Target, a bacterial nuclear transport factor 2 family protein (possibly a single domain of it): MDPSNQGVKPKLDGLITEFFRAVSFETGGVPPYETIRDLFIERALLIKNVGTTPEISSVDEFIRPREALVRSGTLARFHEAEVSESTLIFGNVAHRFSAYTKSGTSSGIAFEARGMITTQFINTPAGWKMSAMA

Starting binder, a nanobody (VHH): EVQLVESGGGLVQAGGSLRLSCAASGSTFGNYSMGWYRQAPGKQRVVVASIYSSGTTKYSNSVKGRFTISRDNAKNTVYLQMNSLKPEDTAVYYCWLIDGDESKYWGQGTQVTVSS

Structure prediction before any mutation:
């Protein structure tokens, strides 16, 4: 195990960058949602808490509905990017608070969104992975 | 879940004005795209105005120059100022919101009737 935090931050940056790349696609494209599974531990949680009740998903429960939206043409374009972050690393765990932007076309309507994501990471025998994203 | 409640509809003479309001419940929604659809009897819903998280607005050609969309983020409320109303503007007006996970929400609608 590398005891230095200096090499850890770029690995965490890479996980986040790859997540945003995997969910993003241009009109006519097919997003590589399957690559998201490699970024997370098996029991990871993805949480949406926009309304009054949290929606808690496994990685597959996150991917499957989005694949359906793309396949039906309902989601025709999507772009998500991190614009700023604050990352704390302690041993084999880490936390990241990110500002993001999103844009796309849903049901023929162009949309934009911005917000914050909190991400938890753990170091595993296979390397750093995400354990939760909310 | 997100709930949207429209108000401000009614009967108005051609050439008149109305101001529609849409209050959103839940989290602060200034970070999301919101807007208005309308649906006239026997016709499909048509997007009339949108306001994005950036504050940028977009209008259908049929309402451009007559309608103005705005939002008050402190009140989680979006407005549609409708001026120079015409009989063809008669419809049920629905507020909509598209959140950061691409889910689309809309309310129960408010009736606008423009008499000649």
């Amino acid at each position: 195990m590398d005891p230095s935090n200096q090499g850890v931050k770029p690995k965490l940056d890479g996980l986040i960058t790859e997540f945003f790349r995997a969910v993003s696609f241009e009109t006519g494209g097919v997003p590589p949602y399957e690559t998201i599974r490699d970024l997370f531990i098996e029991r990871a949680l993805l949480i949406k808490n926009v309304g009054t009740t949290p929606e808690i998903s496994s990685v597959d429960e996150f991917i499957r509905p989005r694949e359906a939206l793309v396949r039906s043409g309902t989601l025709a374009r999507f772009h998500e990017a991190e614009v700023s972050e604050s990352t704390l690393i302690f041993g084999n765990v880490a936390h990241r608070f990110s500002a993001y932007t999103k844009s796309g076309t849903s049901s023929g309507i162009a949309f934009e969104a911005r917000g914050m994501i909190t991400t938890q990471f753990i170091n595993t025998p296979a390397g750093w992975k995400m354990s939760a994203m909310a | 879940e997100v709930q949207l409640v429209e108000s401000g509809g009614g009967l108005v003479q051609a050439g008149g004005s109305l101001r529609l309001s849409c209050a959103a419940s839940g989290s602060t929604f200034g970070n999301y795209s919101m807007g208005w659809y309308r649906q006239a009897p026997g016709k499909q819903r048509v997007v009339v105005a949108s306001i994005y998280s950036s504050g940028t607005t977009k209008y259908s050609n049929s309402v451009k120059g007559r309608f103005t969309i705005s939002r008050d983020n402190a009140k989680n409320t979006v407005y549609l100022q409708m001026n120079s109303l015409k009989p063809e503007d008669t419809a049920v007006y629905y507020c909509w919101l598209i959140d950061g996970d691409e889910s689309k929400y809309w309310g129960q609608g408010t009736q606008v009737t423009v008499s000649s």

Residues are numbered sequentially along each chain, with no antibody numbering scheme. All structures, and every gain, loss or absence of change in binding, were estimated computationally rather than measured.

The site centered on the target strand running from I109 to R114. The binder's CDR1 formed backbone hydrogen bonds with this strand, while CDR2 and the hydrophobic binder residues V47, W96 and I98 lay against it. The acidic tip of CDR3 reached target K48, R66 and K102, and the binder's N-terminus and CDR1 met the target loop around V50.

## Variant 1: Y32W

Introducing Y32W was predicted to lower binding. In CDR1, the tyrosine had rested against target V50 and A113. The tryptophan variant could not be placed with confidence, so its contacts were unknown, though the larger ring may have fitted poorly. The starting sequence remained the working design.

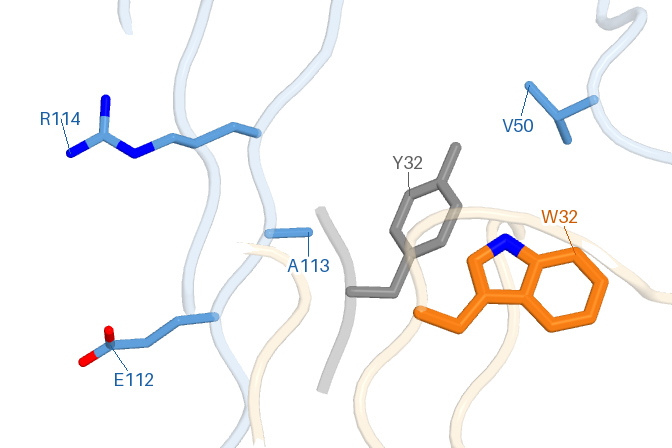
Binder Y32W near target V50, A113 and R114, with the old side chain in gray, the new one in orange and target residues in blue. These views use one predicted model apiece and draw its polar contacts as dashes; the discussion ignores those that don't recur across predictions.

## Variant 2: Y32R

Variant Y32R was computed to be affinity-lowering and was set aside. It too lacked a reliable pose. Arginine brought a flexible, charged side chain to the nonpolar target residues V50 and A113. Together, the substitutions suggested that tyrosine's particular shape suited this spot.

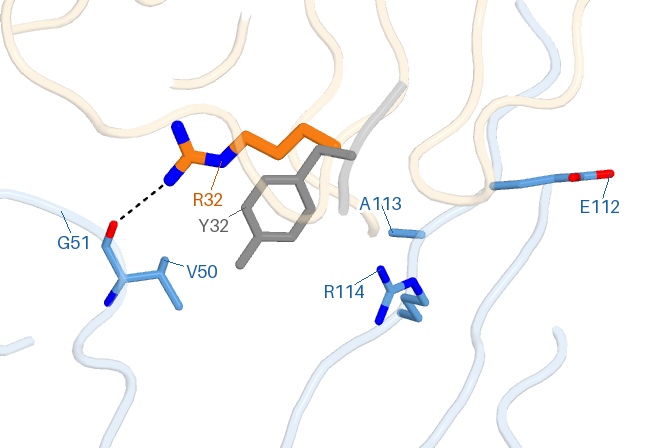
Binder Y32R near target V50, A113 and R114.

## Variant 3: Y52F

For predicted binding, Y52F was neutral and was not adopted. This CDR2 residue lay against target A110 and E112 with or without its hydroxyl, which therefore seemed dispensable. Elsewhere, binder D101 traded a salt bridge with target K102 for one with K48 and moved near the like-charged target E55.

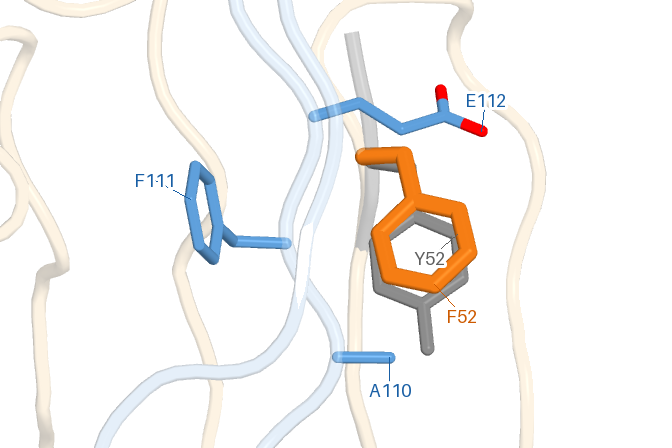
Binder Y52F beside target A110, F111 and E112.

## Variant 4: S53Y

Introducing S53Y was predicted to raise binding. The CDR2 serine had offered only a backbone hydrogen bond to target R114, whereas tyrosine spread across target E112, A113 and R114. Its ring probably covered the strand and the nonpolar stems of the charged side chains, outweighing the loss of that bond and of one between binder S103 and target K48. This became the working design.

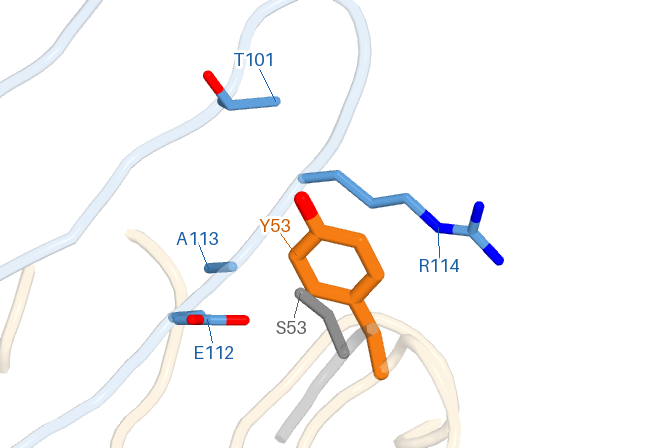
Binder S53Y beside target E112, A113 and R114.

## Variant 5: S33W

Variant S33W was computed to be strongly affinity-lowering and was dropped. The CDR1 serine had touched target F111 and hydrogen-bonded to the backbone of target E112 through both its main chain and its side chain. No dependable pose emerged with tryptophan, which lacks the hydroxyl and was probably too bulky where the backbones met.

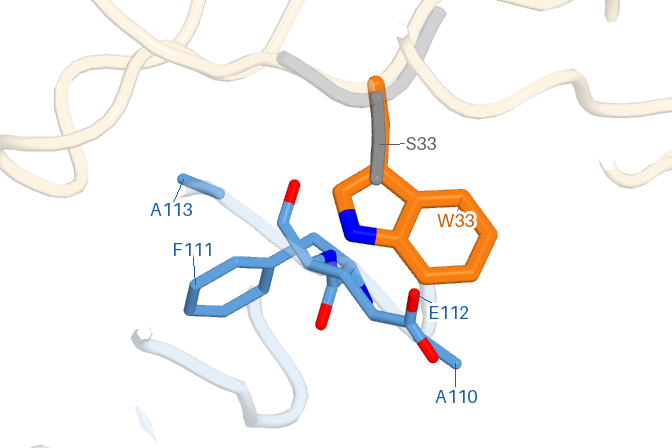
Binder S33W laid onto the earlier design's pose, near target A110, F111 and E112.

## Variant 6: I98S

For predicted binding, I98S was detrimental and was not kept. The CDR3 isoleucine had contacted target I109 and F111, but serine reached only F111. A small polar side chain probably left this hydrophobic patch poorly covered.

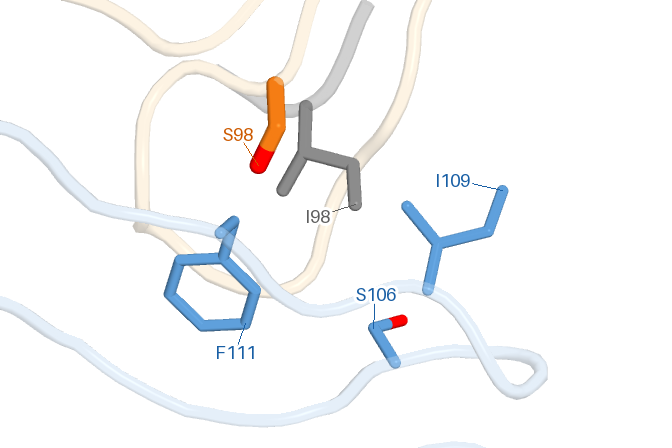
Binder I98S near target S106, I109 and F111.

## Variant 7: Y53A

Introducing Y53A was predicted to lower binding, so tyrosine stayed. Alanine touched target R114 and recovered the backbone hydrogen bond to it, but gave up target E112 and A113. This supported the inference that the ring's broad coverage was worth more than that bond.

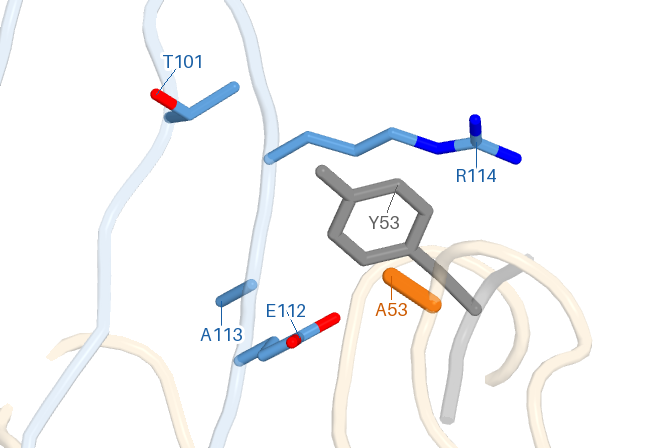
Binder Y53A near target E112, A113 and R114.

## Variant 8: S33T

Variant S33T was computed to be affinity-enhancing. Threonine kept serine's contact with target F111 and its hydrogen bonds to the target E112 backbone. Elsewhere, binder V2 met target V50, and binder Y52 gained contact with target A110, including a hydrogen bond to its backbone. The added methyl may have tightened the fit or favored a strand-like backbone. The working design now carried S33T/S53Y.

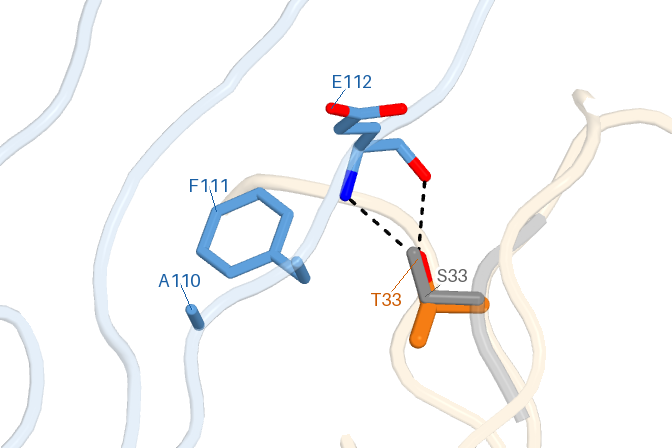
Binder S33T beside target A110, F111 and E112.

## Variant 9: N31W

For predicted binding, N31W was detrimental and was discarded. In CDR1, tryptophan preserved the backbone pairing with target R114 and extended to target G115 and M116, but lost asparagine's side-chain hydrogen bond to R114. Binder Y52 also came away from target A110 and F111. The added surface apparently did not make up for these changes.

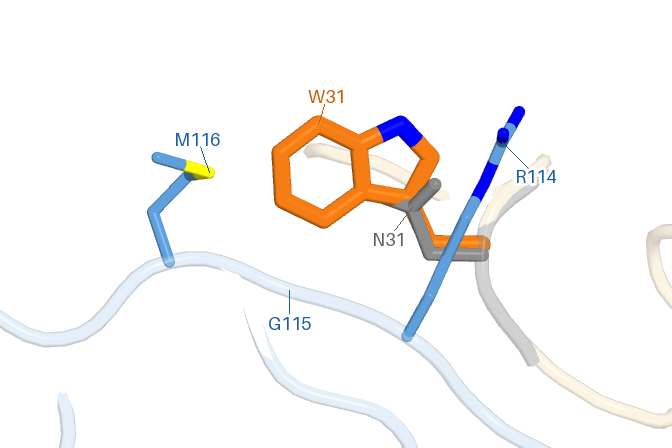
Binder N31W near target R114, G115 and M116.

## Variant 10: T33A

Introducing T33A was predicted to lower binding sharply, and threonine was retained. The alanine variant had no trustworthy pose. Crowding was an unlikely cause with so small a residue, which pointed to the hydroxyl: serine and threonine could both bond to the target E112 backbone through it, while alanine and tryptophan had none.

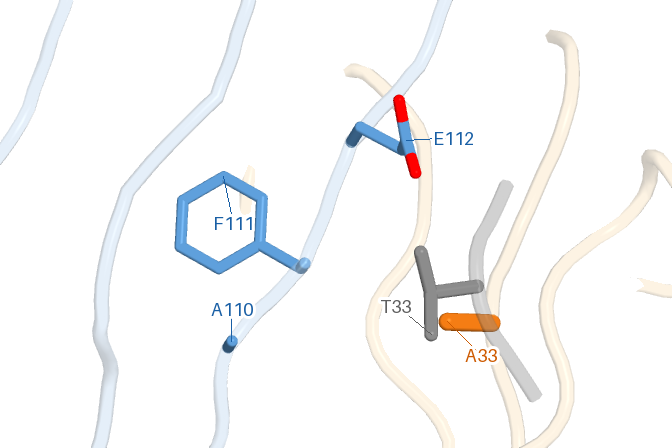
Binder T33A near target A110, F111 and E112.

## Variant 11: Y53W

Variant Y53W was computed to be affinity-lowering, and tyrosine again stayed. Tryptophan covered target E112, A113 and R114 just as tyrosine had. Elsewhere, binder S27 replaced V2 at target V50, and binder G100 gained a backbone hydrogen bond to target K102 as binder D101 lost its salt bridge there. These exchanges did not clearly explain the decline.

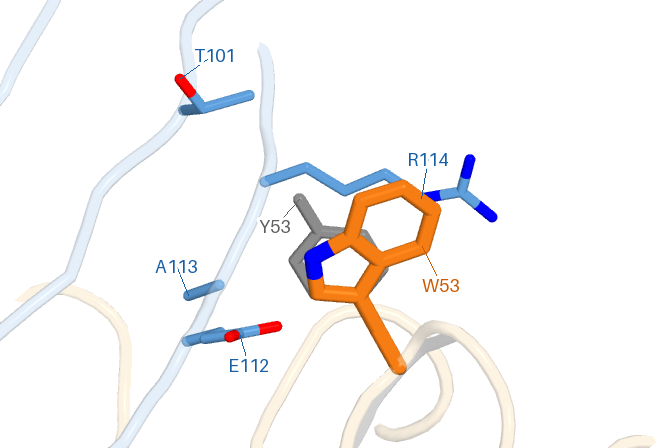
Binder Y53W beside target E112, A113 and R114.

## Variant 12: N31D

For predicted binding, N31D was neutral and was not taken forward. Aspartate kept the backbone pairing and close contact with target R114, turning the side-chain hydrogen bond into a salt bridge. Either polar partner appeared to suit the arginine. Binder S27 again replaced V2 at target V50, and binder D101 lost its bridge to target K102.

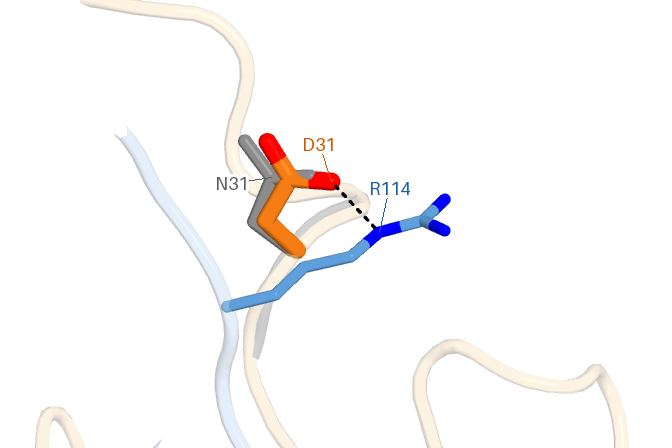
Binder N31D beside target R114.

## Variant 13: S103D

Introducing S103D was predicted to leave binding intact, and the working design stood. In CDR3, serine's hydrogen bond to target K48 became a salt bridge, but the aspartate also sat near target E55, so attraction and repulsion may have canceled. New hydrogen bonds from binder E1 and S27 to the backbone of target T52 and V50 brought no evident gain.

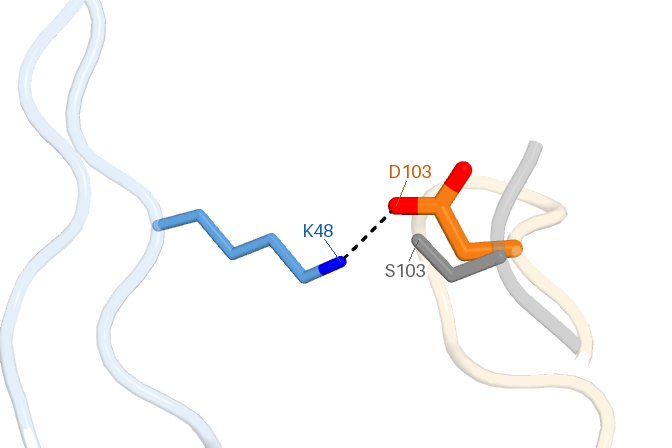
Binder S103D beside target K48.

## Variant 14: Y52K

Variant Y52K was computed to be affinity-preserving and was not adopted. Lysine still lay along target A110 and E112, but lost the contact with target F111 and the hydrogen bond to the A110 backbone. Binder S54 gained hydrogen bonds to target E112, perhaps compensating. A long aliphatic stem seemed an adequate substitute for the ring.

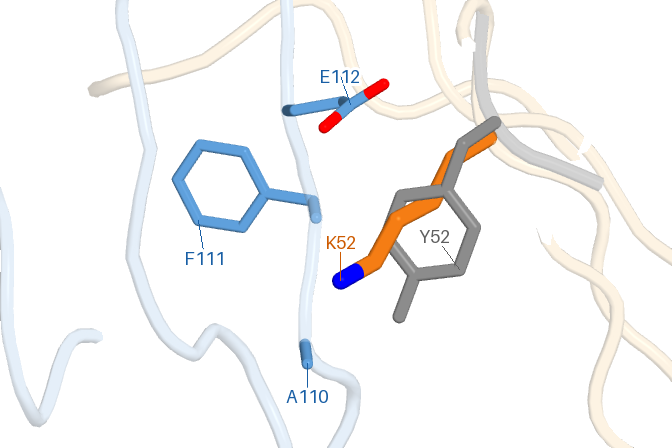
Binder Y52K beside target A110, F111 and E112.

## Variant 15: K104L

For predicted binding, K104L was beneficial. The CDR3 lysine had only grazed target S107, whereas leucine settled against both S107 and I109, probably extending the hydrophobic cover over that isoleucine. Binder S27, G100 and D101 gained contacts with target V50, K102 and K48, respectively, while binder V2 left target V50 and binder Y52 left target A110. The working design became S33T/S53Y/K104L.

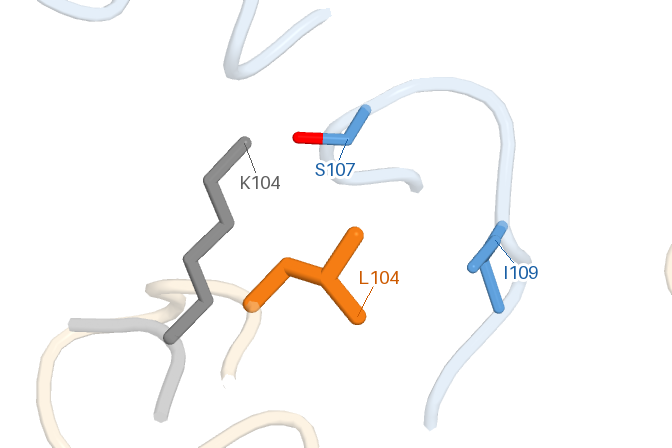
Binder K104L beside target S107 and I109.

## Variant 16: N31D

Introducing N31D, now alongside L104, was predicted to leave binding intact, and asparagine stayed. A salt bridge again replaced the hydrogen bond to target R114, this time with no shifts elsewhere. The cost of stripping water from the charged pair may have offset its attraction.

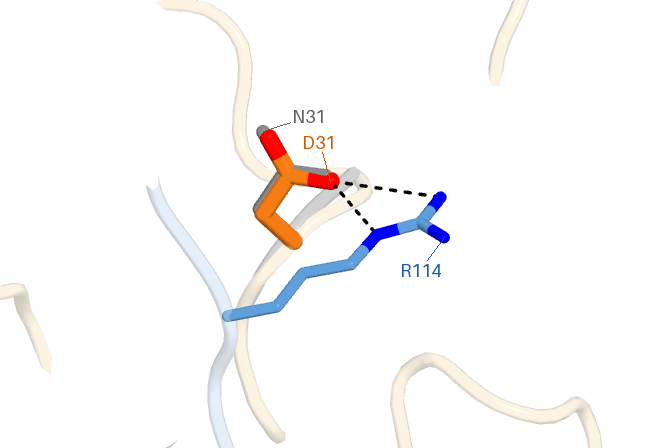
Binder N31D next to target R114.

## Variant 17: D101N

Variant D101N was computed to be affinity-preserving and was not carried forward. The CDR3 aspartate had formed a salt bridge with target K48 while lying close to target E55. Asparagine hydrogen-bonded to both, so relief from repulsion plausibly balanced the lost bridge. Hydrogen bonds also appeared from binder R45 to the target S107 backbone and from the binder G100 backbone to target K48.

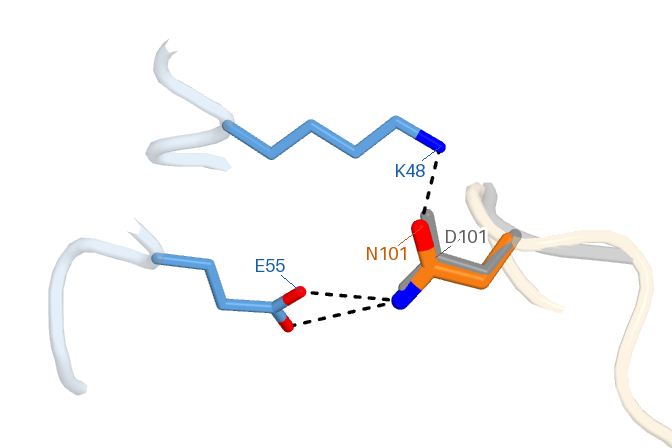
Binder D101N near target K48 and E55.

## Variant 18: I98Y

For predicted binding, I98Y was strongly detrimental and was rejected. Tyrosine retained contact with target S106 and F111 but, like serine earlier, lost target I109. Binder E102 also lost its salt bridge to target K102 and its backbone hydrogen bond to S106. The large ring probably displaced CDR3, and new salt bridges from binder D99 and D101 to target K48 and R66 did not compensate.

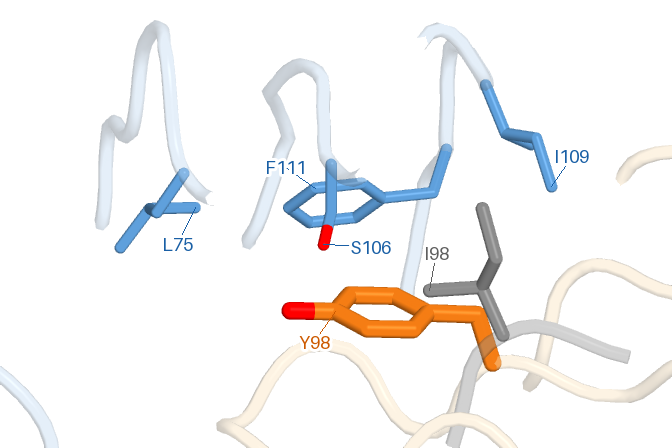
Binder I98Y near target L75, S106, I109 and F111.

## The final design

The best design overall carried S33T/S53Y/K104L. It was predicted to bind far better than the starting nanobody, with moderate confidence in the modeled interface.

Final sequence: EVQLVESGGGLVQAGGSLRLSCAASGSTFGNYTMGWYRQAPGKQRVVVASIYYSGTTKYSNSVKGRFTISRDNAKNTVYLQMNSLKPEDTAVYYCWLIDGDESLYWGQGTQVTVSS

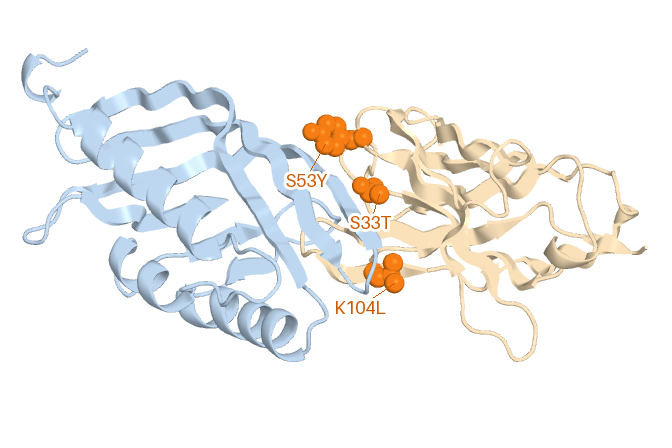
The final complex, with the target in pale blue, the binder in pale orange and the side chains that differ from the start as orange spheres.

## What the predictions favored

The target strand from I109 to R114 appeared to carry the interface. Binder position 33 needed a small hydroxyl-bearing side chain to bond to the target E112 backbone, with threonine preferred to serine. Tyrosine was favored at binder position 53, across target E112 to R114, and at position 32, against target A113. Target I109 was best covered by branched aliphatic residues, namely binder I98 and L104. Binder position 31 accepted asparagine or aspartate opposite target R114, while position 52 tolerated tyrosine, phenylalanine or lysine.

Binder E102 bridged to target R66 and K102 and lay against L75, F78 and F111, but it was never mutated, so its importance was untested. Adding or removing a negative charge near target K48 made little predicted difference, probably because target E55 sat close by.

The predictions argued against tryptophan at binder positions 31, 32, 33 and 53, arginine at 32, alanine at 33 or 53, and serine or tyrosine at 98. Overall, they favored preserving the hydrogen bonds along the strand and covering its surface with well-fitted side chains over adding bulk or salt bridges.